# Designing a nanobody against a guanylate kinase-like protein

The target is a guanylate kinase-like domain-containing protein from a Berkelbacteria bacterium, and the binder is a nanobody (VHH).

Target sequence: MKPVPVLVVGPSGVGKNVIIDRIVPMFPNLEFYKTTTTRPQRTPGEDKYHFVSEEAFTRLIEAGAFLEWEEFDHHRYGTQIRHLREILDRGQYPVPRSAIDVRGVVSYKRTFPGTLAIFIAYESLGDMPDRLRRTRPMMTEQDIAGRLAIAQREMEQQDVCEATVINRAGKLDEAVEEVAQIIEHHLGLRRHSASGSVPGTQGGA

Starting nanobody sequence: QVQLQESGGGLVQPGGSLRLSCAASGTLFRFSKMGWYRQAPGKERELVASIFPSGSTNYAESVEGRFTISRDNVKNTLYLQMNSLKPEDTAMYYCRDFFSKSWGQGTQVTVSS

Here is the predicted structure of the unmutated complex.
Amino acid sequence: MKPVPVLVVGPSGVGKNVIIDRIVPMFPNLEFYKTTTTRPQRTPGEDKYHFVSEEAFTRLIEAGAFLEWEEFDHHRYGTQIRHLREILDRGQYPVPRSAIDVRGVVSYKRTFPGTLAIFIAYESLGDMPDRLRRTRPMMTEQDIAGRLAIAQREMEQQDVCEATVINRAGKLDEAVEEVAQIIEHHLGLRRHSASGSVPGTQGGA
Amino acid sequence: QVQLQESGGGLVQPGGSLRLSCAASGTLFRFSKMGWYRQAPGKERELVASIFPSGSTNYAESVEGRFTISRDNVKNTLYLQMNSLKPEDTAMYYCRDFFSKSWGQGTQVTVSS
């Protein structure tokens, strides 16, 4: 089977980046892909993006280099097709580590048929108002309604994904395990051996 | 790899009810969007209802309010409760796993006039 991108997407705050950070090291065939951005690097250790100037980003647009790009919070973010193709050509499965919305998932699937998109969902939106009232007692009812509307819109991303994993409060390890199972069974990939693995050995299945 | 087995079809009078079941074998049911399609003679297969693992649902306009899709992620079973059946609901009904892109063999629903 040819390698395909693996997308882990979901609402803000659902834990998708923590899951990505746990999953990619589990599999020898998965590789972080870094989105290109004009946002300044915030700390020296921040490594989830290719940081470029506004001018360089514009040149990449003009060259048709992006699978998709968008502006968010006064900065631009884009996925370079060449970077994805280089990973795929090495037999590796790129895993983007940044926010991807519905348009982004559609663009990946159009460019790379067979892309696996896994949606990480909240357990229930019905509990959100009461949870927010308990945990954020200073929030007004208007603030709570606004947060619910945003979460509902973000949950629509499920429509473009192949699989959904529910990340239950306090159960992150279970969500990670479920994502790993999807990757193993759908893509036929095998995890690293649990202890002291020798790099470069690819398991069966 | 994924096998889907529908059951519960049959002959029913207009206004009657039926409950379809789809038992899934294989590994990934609880993570998959699932759906029911139907195909009447001479027509293309059309989506009737779909449901995500989270429980979010979508219905064709022609069945909304009359049909209810549900799922049991422990038993790996998809259901379609069909109420207020009409002759135009007569069709072969198919279970669909959107993740594996698998189809069941279908179960016939016939609503006699």
């Amino acid at each position: 089977m040819k390698p395909v991108p693996v997308l882990v997407v979901g609402p803000s705050g659902v834990g998708k980046n923590v899951i990505i950070d746990r999953i990619v090291p589990m599999f020898p065939n998965l590789e972080f892909y870094k989105t290109t951005t004009t946002r300044p690097q915030r700390t020296p250790g921040e490594d989830k993006y290719h940081f470029v100037s506004e001018e360089a980003f514009t040149r990449l647009i003009e060259a048709g280099a992006f699978l998709e790009w968008e502006e968010f919070d006064h900065h631009r973010y884009g996925t370079q097709i060449r970077h994805l193709r280089e990973i795929l050509d090495r037999g590796q499965y790129p895993v983007p580590r940044s926010a991807i919305d519905v348009r982004g998932v559609v663009s990946y699937k159009r460019t790379f048929p067979g892309t696996l998109a896994i949606f990480i969902a909240y357990e229930s939106l019905g509990d959100m108002p009461d949870r927010l009232r308990r945990t954020r007692p200073m929030m007004t009812e208007q603030d709570i309604a606004g947060r619910l509307a945003i979460a509902q819109r973000e949950m629509e991303q499920q429509d473009v994904c192949e699989a959904t994993v529910i990340n239950r409060a306090g159960k992150l390890d279970e969500a990670v395990e479920e994502v790993a199972q999807i990757i193993e069974h759908h893509l036929g990939l095998r995890r690293h051996s649990a202890s002291g693995s020798v790099p470069g050995t690819q398991g069966g299945a | 790899q994924v096998q889907l087995q529908e059951s519960g079809g049959g002959l029913v009078q207009p206004g009657g009810s039926l409950r379809l079941s789809c038992a899934a074998s294989g590994t990934l049911f609880r993570f998959s969007k699932m759906g029911w399609y139907r195909q009447a003679p001479g027509k293309e297969r059309e989506l009737v209802a779909s449901i995500f693992p989270s429980g979010s649902t979508n219905y064709a306009e022609s069945v909304e309010g009359r049909f209810t899709i549900s799922r049991d992620n422990v038993k790996n079973t998809l259901y379609l409760q069909m109420n207020s059946l009409k002759p135009e609901d007569t069709a072969m009904y198919y279970c669909r796993d959107f993740f594996s892109k698998s189809w069941g063999q279908g179960t016939q629903v016939t609503v006699s006039s």

Residues are numbered sequentially along each chain, not by an antibody scheme. Every structure and binding outcome here is a computer prediction, and none comes from an experiment.

The site on the target has a strand, Ala163 to Ile166, with a helical stretch on either side. One carries Glu156, Gln158 and Asp159, and the other carries Glu178, Gln181, Ile182, His185 and His186. The target's Leu116 and the loop residue Glu162 lie nearby.

The starting binder uses all three of its binding loops. In CDR1, Leu28 and Arg30 meet the second helix, while Phe31 pairs its backbone with the strand. In CDR2, Phe52 and Ser54 face the first helix, and Pro53 rests on the strand. CDR3 contributes Phe99. Each step edits the parent sequence, meaning the best design so far, and is compared with it.

Step 1. The edit is leucine in place of Pro53. All told, this variant is predicted to bind the target much more weakly. The binder's proline rests against the target's Thr164, and with leucine no reliable bound arrangement emerges. Proline is compact and restricts the backbone, so it may help shape CDR2 in a way that leucine cannot.

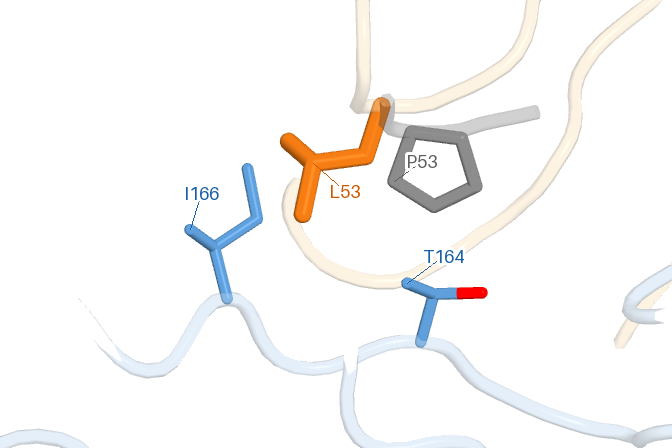
Leucine in place of Pro53 near the target's Thr164 and Ile166, with the old side chain gray, the new one orange and target residues blue. Throughout, dashed lines are the polar contacts of just the one model drawn; a bond that most other predictions lack is treated as absent in the text.

Step 2. The variant with phenylalanine in place of Leu28, tyrosine in place of Ser32 and valine in place of Ser54 is expected to engage the target less strongly than the parent sequence does. In the parent, Leu28 lies against the target's Ile182 and His185, Ser32 grazes its Glu162, and Ser54 hydrogen-bonds to its Gln158. The variant cannot be placed with confidence. Valine lacks a hydroxyl and the new rings need room, but we cannot tell which change matters.

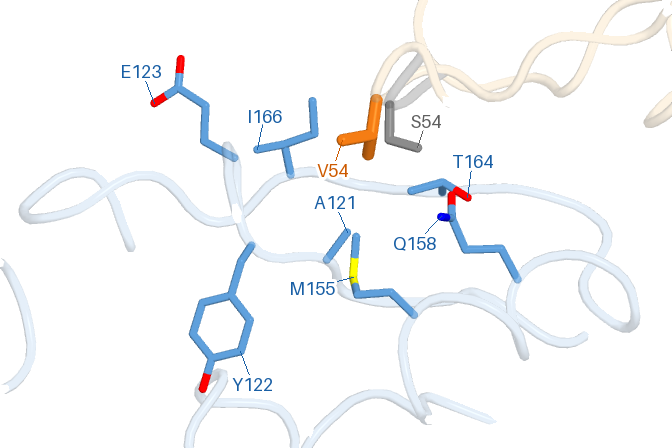
Valine in place of Ser54, with target residues including Gln158, Thr164 and Ile166.

Step 3. The binder is altered by tyrosine in place of Phe99. Its predicted grip on the target is thereby greatly loosened. The phenylalanine nestles among the target's Leu116, Glu162, Ala163, Ile182 and His186, whereas the variant's position is uncertain. Tyrosine adds only a hydroxyl, which suggests that this partly hydrophobic pocket has no room or no partner for a polar tip.

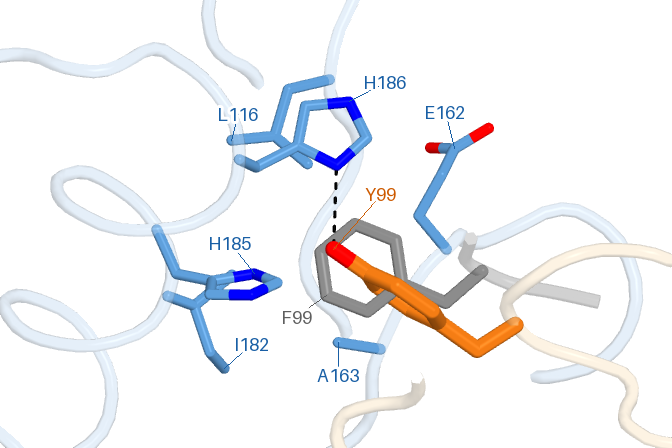
Tyrosine in place of Phe99, with the target's Leu116, Glu162, Ala163, Ile182 and His186.

Step 4. The edits are alanine in place of Thr27, valine in place of Leu28 and tyrosine in place of Phe52. Altogether, the variant is computed to bind far more weakly. The parent's Thr27 only brushes the target's His185, but Leu28 covers the target's Ile182 and His185, and Phe52 leans on its Gln158 and Asp159. No trustworthy complex is obtained. The shorter valine may fall short of the helix, though the other edits could equally be responsible.

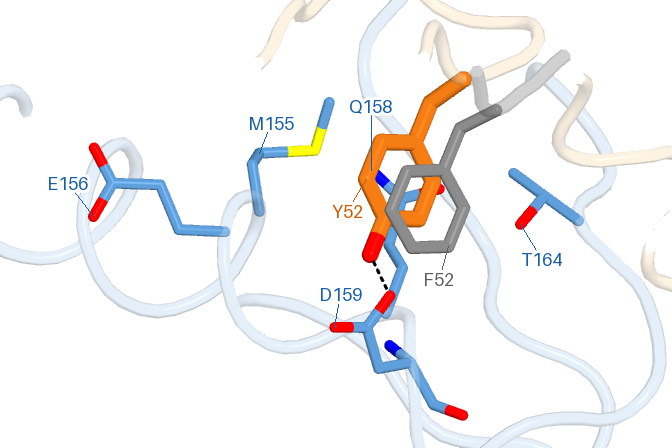
Tyrosine in place of Phe52, with target residues including Gln158 and Asp159.

Step 5. With tyrosine in place of Phe31, tyrosine in place of Phe52 and aspartate in place of Ser54, the binder is predicted to engage the target far less strongly than the parent sequence does. The parent's Phe31 sits against the target's Val165, Glu178 and Ile182, while its Phe52 and Ser54 meet the target's Gln158. The new contacts cannot be modelled reliably. Aspartate brings negative charge toward an already acidic helix, a possible cost that these combined edits do not isolate.

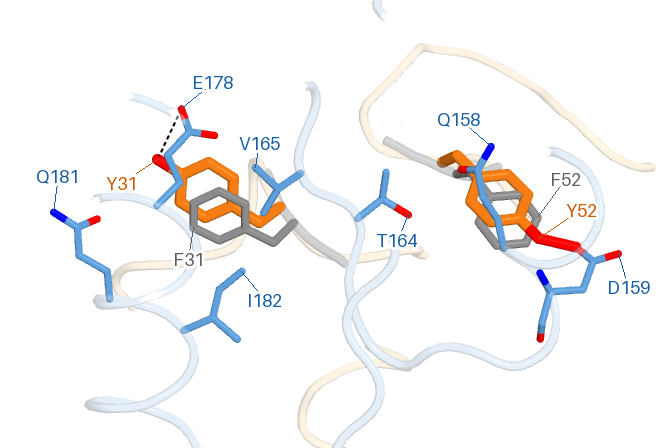
Tyrosine in place of both Phe31 and Phe52, with target residues including Gln158, Asp159, Val165 and Ile182.

Step 6. The binder receives serine in place of Phe31, and its modelled grip is loosened. The variant has no well-defined position on the target. Serine could in principle keep the backbone hydrogen bond to the target's Thr164, but it cannot cover the target's Val165, Glu178 and Ile182 as the ring does. We infer that side-chain bulk matters here.

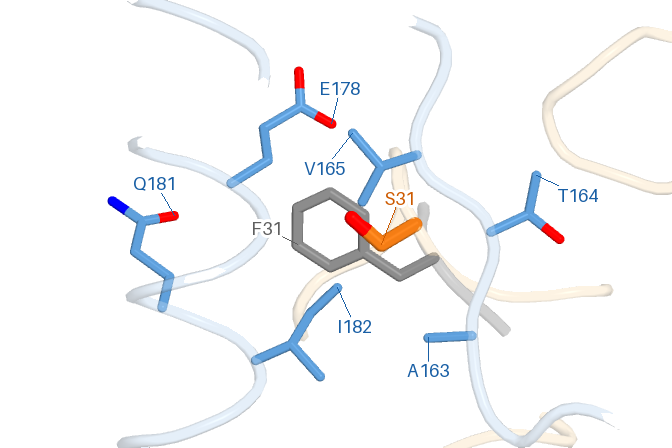
Serine in place of Phe31, with the target's Thr164, Val165, Glu178 and Ile182.

Step 7. The edits are serine in place of Phe52, methionine in place of Ser54 and leucine in place of Ser56. All told, predicted binding is much weaker. In the parent, all three residues meet the target's Gln158, by packing, hydrogen bonding and a glancing touch, respectively. The variant yields no dependable complex. Rearranging the polar and greasy groups of CDR2 may spoil its fit to this polar helix, but no single edit can be blamed.

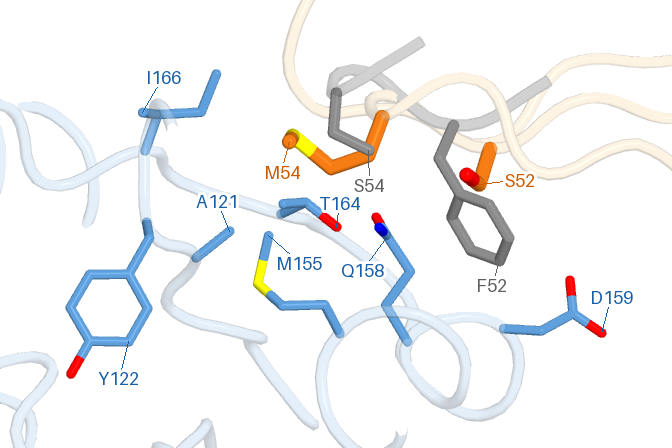
Methionine in place of Ser54 and serine in place of Phe52, with the target's Gln158, Asp159 and Ile166.

Step 8. The variant with threonine in place of Ser54 is predicted to engage the target more strongly than the parent sequence does. The serine hydrogen-bonds to the target's Gln158, whereas the threonine is modelled against the target's Ile166. Threonine keeps a hydroxyl and adds a methyl group, which plausibly suits this hydrophobic neighbor. The edit joins the parent sequence.

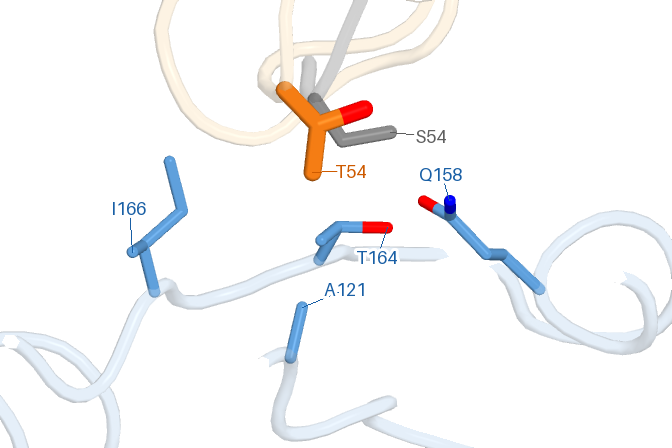
Threonine in place of Ser54, with the target's Ala121, Gln158, Thr164 and Ile166.

Step 9. The binder is altered by tyrosine in place of Phe31. Its predicted grip stays about as it was. Tyrosine preserves the backbone bond and ring contacts, and adds a hydrogen bond to the target's Gln181. The binder's Thr27 also gains one to the target's His185, but its Arg30 loses the bond it makes to Gln181 in the current parent. These changes may roughly cancel, and the parent keeps Phe31.

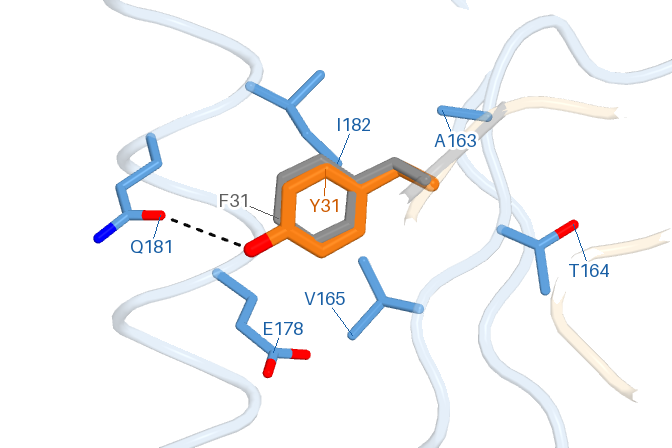
Tyrosine in place of Phe31, with the target's Thr164, Val165, Glu178, Gln181 and Ile182.

Step 10. The edit is arginine in place of Ser56. Overall, this variant is expected to bind more strongly. The serine has no lasting contact with the target, but the long, positively charged arginine forms a salt bridge with the target's Asp159. The binder's Lys33 gives up its own bridge to that aspartate, while its Thr54 gains a hydrogen bond to the target's Gln158. The exchange appears to seat CDR2 better on the acidic helix, and Arg56 is carried forward.

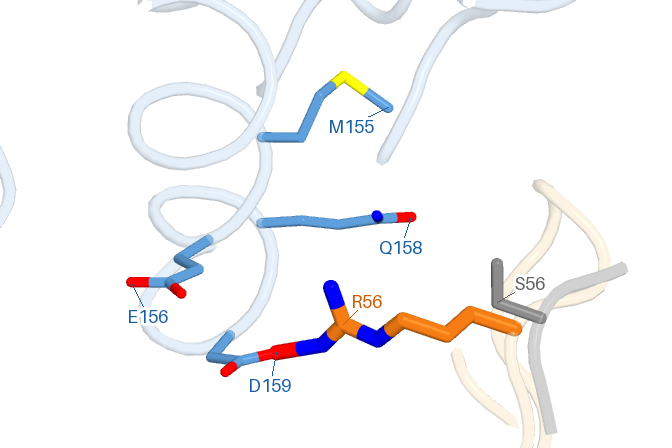
Arginine in place of Ser56, with the target's Met155, Glu156, Gln158 and Asp159.

Step 11. With histidine in place of Phe31, valine in place of Phe52 and glycine in place of Pro53, the binder is computed to engage the target less strongly than the parent sequence does. His31 adds a hydrogen bond to the backbone of the target's Thr164 but loses the target's Val165. Val52 retains only the target's Gln158, and Gly53 hardly reaches Thr164.

Elsewhere, the binder's Lys33 gains hydrogen bonds to the backbone of the target's Asp159 and Glu162, its Arg56 meets the target's Glu156, and its Arg30 lets go of the target's Gln181. Lost packing and a more flexible CDR2 may outweigh the new contacts.

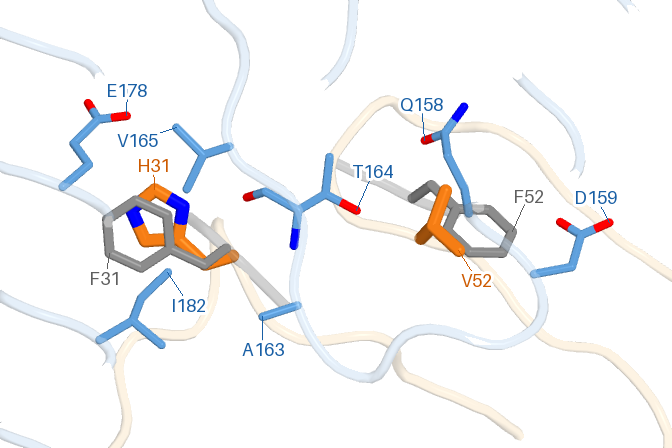
Histidine in place of Phe31 and valine in place of Phe52, with target residues including Gln158, Thr164 and Ile182.

Step 12. The binder takes proline in place of Phe31, and its predicted grip is sharply loosened. No credible bound arrangement is found. Proline removes the aromatic ring, constrains the backbone and has no amide hydrogen to donate. It probably disrupts both the packing on the target's Ile182 and the backbone pairing with its Thr164.

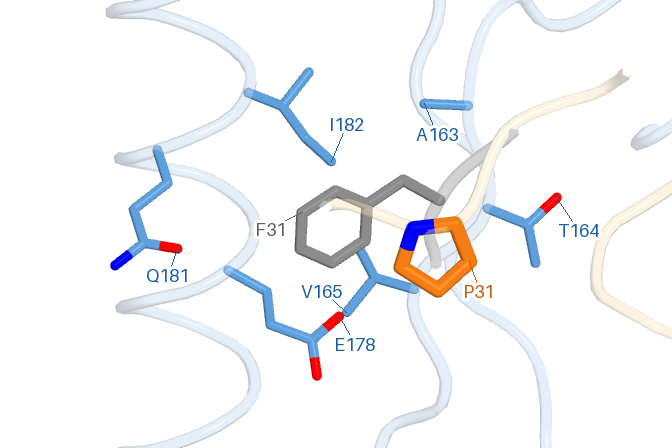
Proline in place of Phe31, with the target's Thr164, Val165, Glu178 and Ile182.

Step 13. The edit is tyrosine in place of Phe99, now in a parent that carries Thr54 and Arg56. All told, the variant is predicted to bind much more weakly. This time its contacts can be read: tyrosine keeps the target's Glu162, Ala163 and His186 but loses its Leu116 and Ile182. The hydroxyl seems to keep the ring from settling against the hydrophobic part of the pocket.

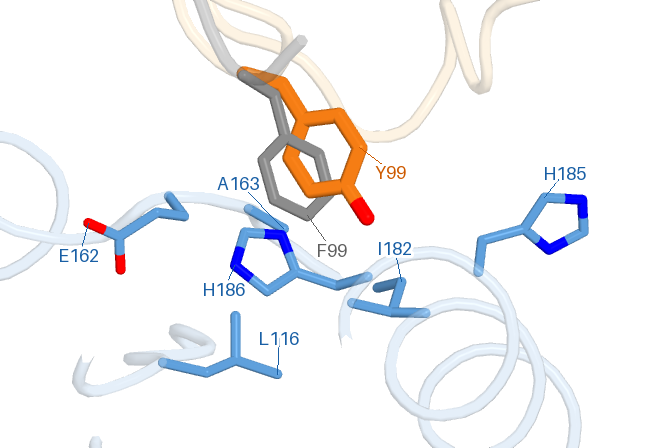
Tyrosine in place of Phe99, with the target's Leu116, Ala163, Ile182 and His186.

Step 14. The variant with glutamine in place of Leu28, serine in place of Arg30 and leucine in place of Arg56 is expected to engage the target far less strongly than the parent sequence does. Gln28 keeps the target's His185 but loses its Ile182. Ser30 offers only a hydrogen bond to the target's Glu178, where arginine makes a salt bridge and also bonds to the target's Gln181. Leu56 lies against the target's Glu156 and cannot bridge to its Asp159.

The binder's Lys33 resumes that bridge and its Phe99 picks up the target's His185, but Phe31 and Phe99 slip off the target's Val165 and Leu116, respectively. Lost charge pairing and lost hydrophobic contact probably both contribute.

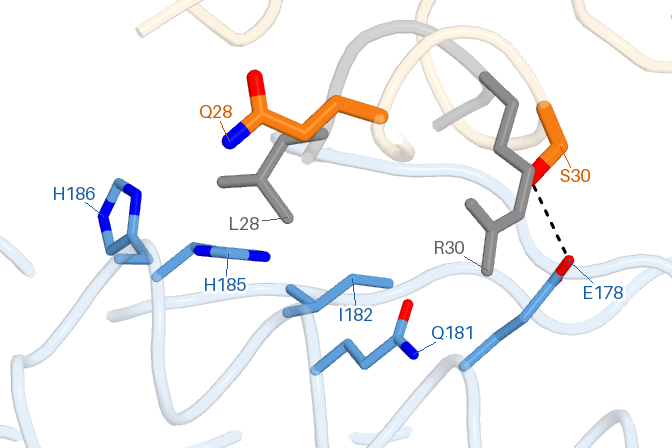
Serine in place of Arg30 and glutamine in place of Leu28, with the target's Glu178, Gln181, Ile182 and His185.

Step 15. The binder is altered by serine in place of Thr54, restoring the starting residue. Its computed grip is thereby greatly loosened. Threonine hydrogen-bonds to the target's Gln158 and rests on its Ile166, while serine only skims them. New packing between the binder's Arg30 and the target's Glu178 does not compensate. As in step 8, the methyl group appears to matter, perhaps also by orienting the hydroxyl.

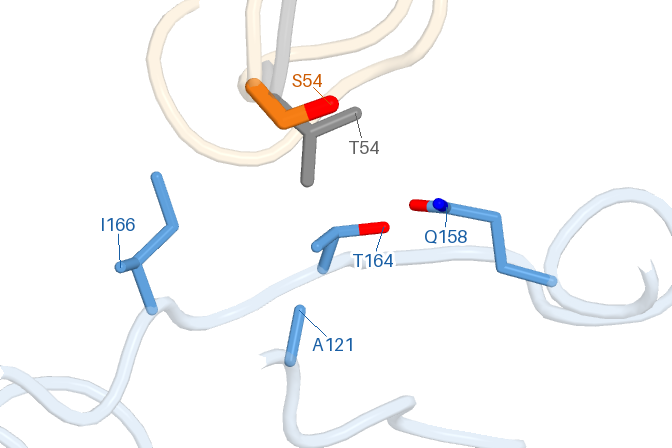
Serine in place of Thr54, with the target's Ala121, Gln158, Thr164 and Ile166.

Step 16. The edits are tyrosine in place of Phe31, valine in place of Phe52 and leucine in place of Phe99. Taken together, they give stronger predicted binding, and all three enter the parent sequence. Tyr31 keeps its backbone bond and most of its packing, though not that on the target's Val165. Val52 touches only the target's Gln158. Leu99 gives up the target's Leu116 but keeps the rest of the pocket, including Ile182, and its backbone hydrogen-bonds to the target's His186.

The binder's Arg30 loses the target's Gln181, while its Lys33 bonds to the backbone of the target's Asp159 and Glu162 and packs against the latter. Those Lys33 bonds also accompany Val52 in step 11, so the smaller residue may let the binder sit closer. Still, no one edit can claim the gain.

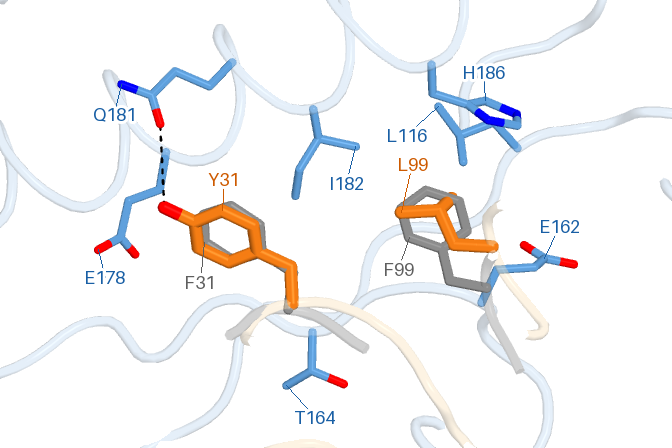
Tyrosine in place of Phe31 and leucine in place of Phe99, with target residues including Glu162, Thr164, Ile182 and His186.

Step 17. The variant with tryptophan in place of Tyr31 is predicted to engage the target about as strongly as the parent sequence does. The larger ring keeps the existing contacts, hydrogen-bonds to the target's Glu178 and reaches its Gln181. The binder's Leu28 also picks up the target's His186. The contacts do not explain why these additions bring no gain, and Tyr31 stays.

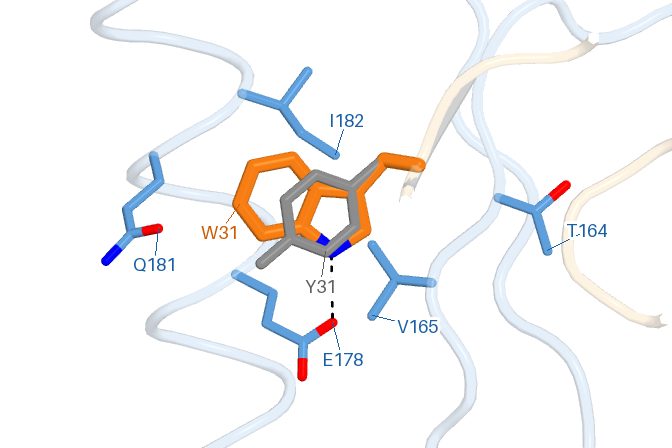
Tryptophan in place of Tyr31, with the target's Thr164, Glu178, Gln181 and Ile182.

Step 18. The binder receives asparagine in place of Arg30, phenylalanine in place of Tyr31 and histidine in place of Leu99. Its predicted grip is greatly loosened. The complex is too uncertain to show new contacts. Asparagine cannot form the salt bridge with the target's Glu178, and histidine brings a polar ring toward its Ile182. Since phenylalanine serves at position 31 in earlier parents, the other edits are the likelier causes.

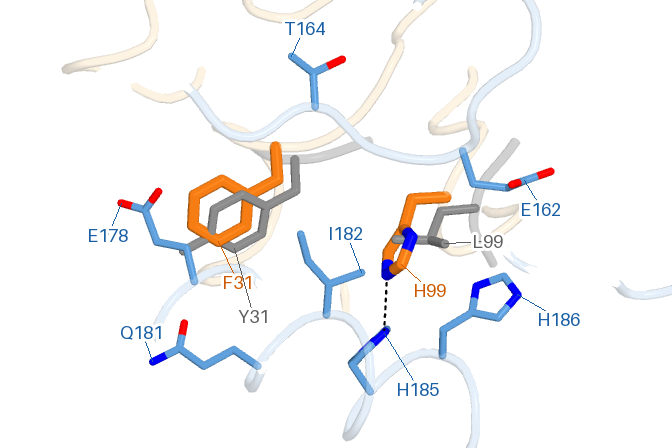
Histidine in place of Leu99 and phenylalanine in place of Tyr31, with target residues including Glu162, Thr164, Ile182 and His186.

The best design overall is the one from step 16, which differs from the start by Tyr31, Val52, Thr54, Arg56 and Leu99. It is predicted to bind far more strongly than the starting nanobody, and its interface is modelled with confidence.

Final nanobody sequence: QVQLQESGGGLVQPGGSLRLSCAASGTLFRYSKMGWYRQAPGKERELVASIVPTGRTNYAESVEGRFTISRDNVKNTLYLQMNSLKPEDTAMYYCRDFLSKSWGQGTQVTVSS

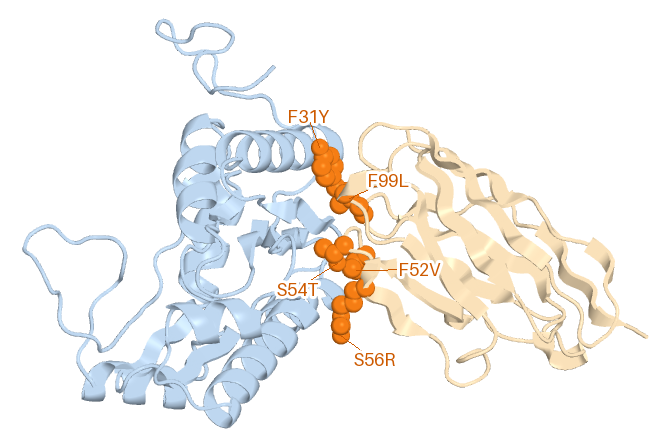
The whole final complex, with the target pale blue, the binder pale orange and side chains that differ from the start as orange spheres.

What does this target want from a binder? The predictions favor backbone pairing with its Glu162 and Thr164, here through the binder's Lys33 and Tyr31, together with hydrophobic cover over its Ile182. Binder position 31 suits a large aromatic residue, with phenylalanine, tyrosine and tryptophan comparable where directly compared. Position 99 suits a nonpolar residue, phenylalanine or, in the best combination, leucine.

In CDR2, the predictions favor proline at 53, threonine at 54 against the target's Gln158 and Ile166, and arginine at 56 opposite its Asp159. Valine at 52 is part of the best design but is never tested alone. Leu28 and Arg30 also seem worth keeping on the binder, beside the target's Ile182 and Glu178, although they are changed only alongside other residues.

The predictions argue against serine or proline at binder position 31, leucine at 53, a return to serine at 54 and tyrosine at 99. They also caution that an extra hydrogen bond does not by itself make a better design.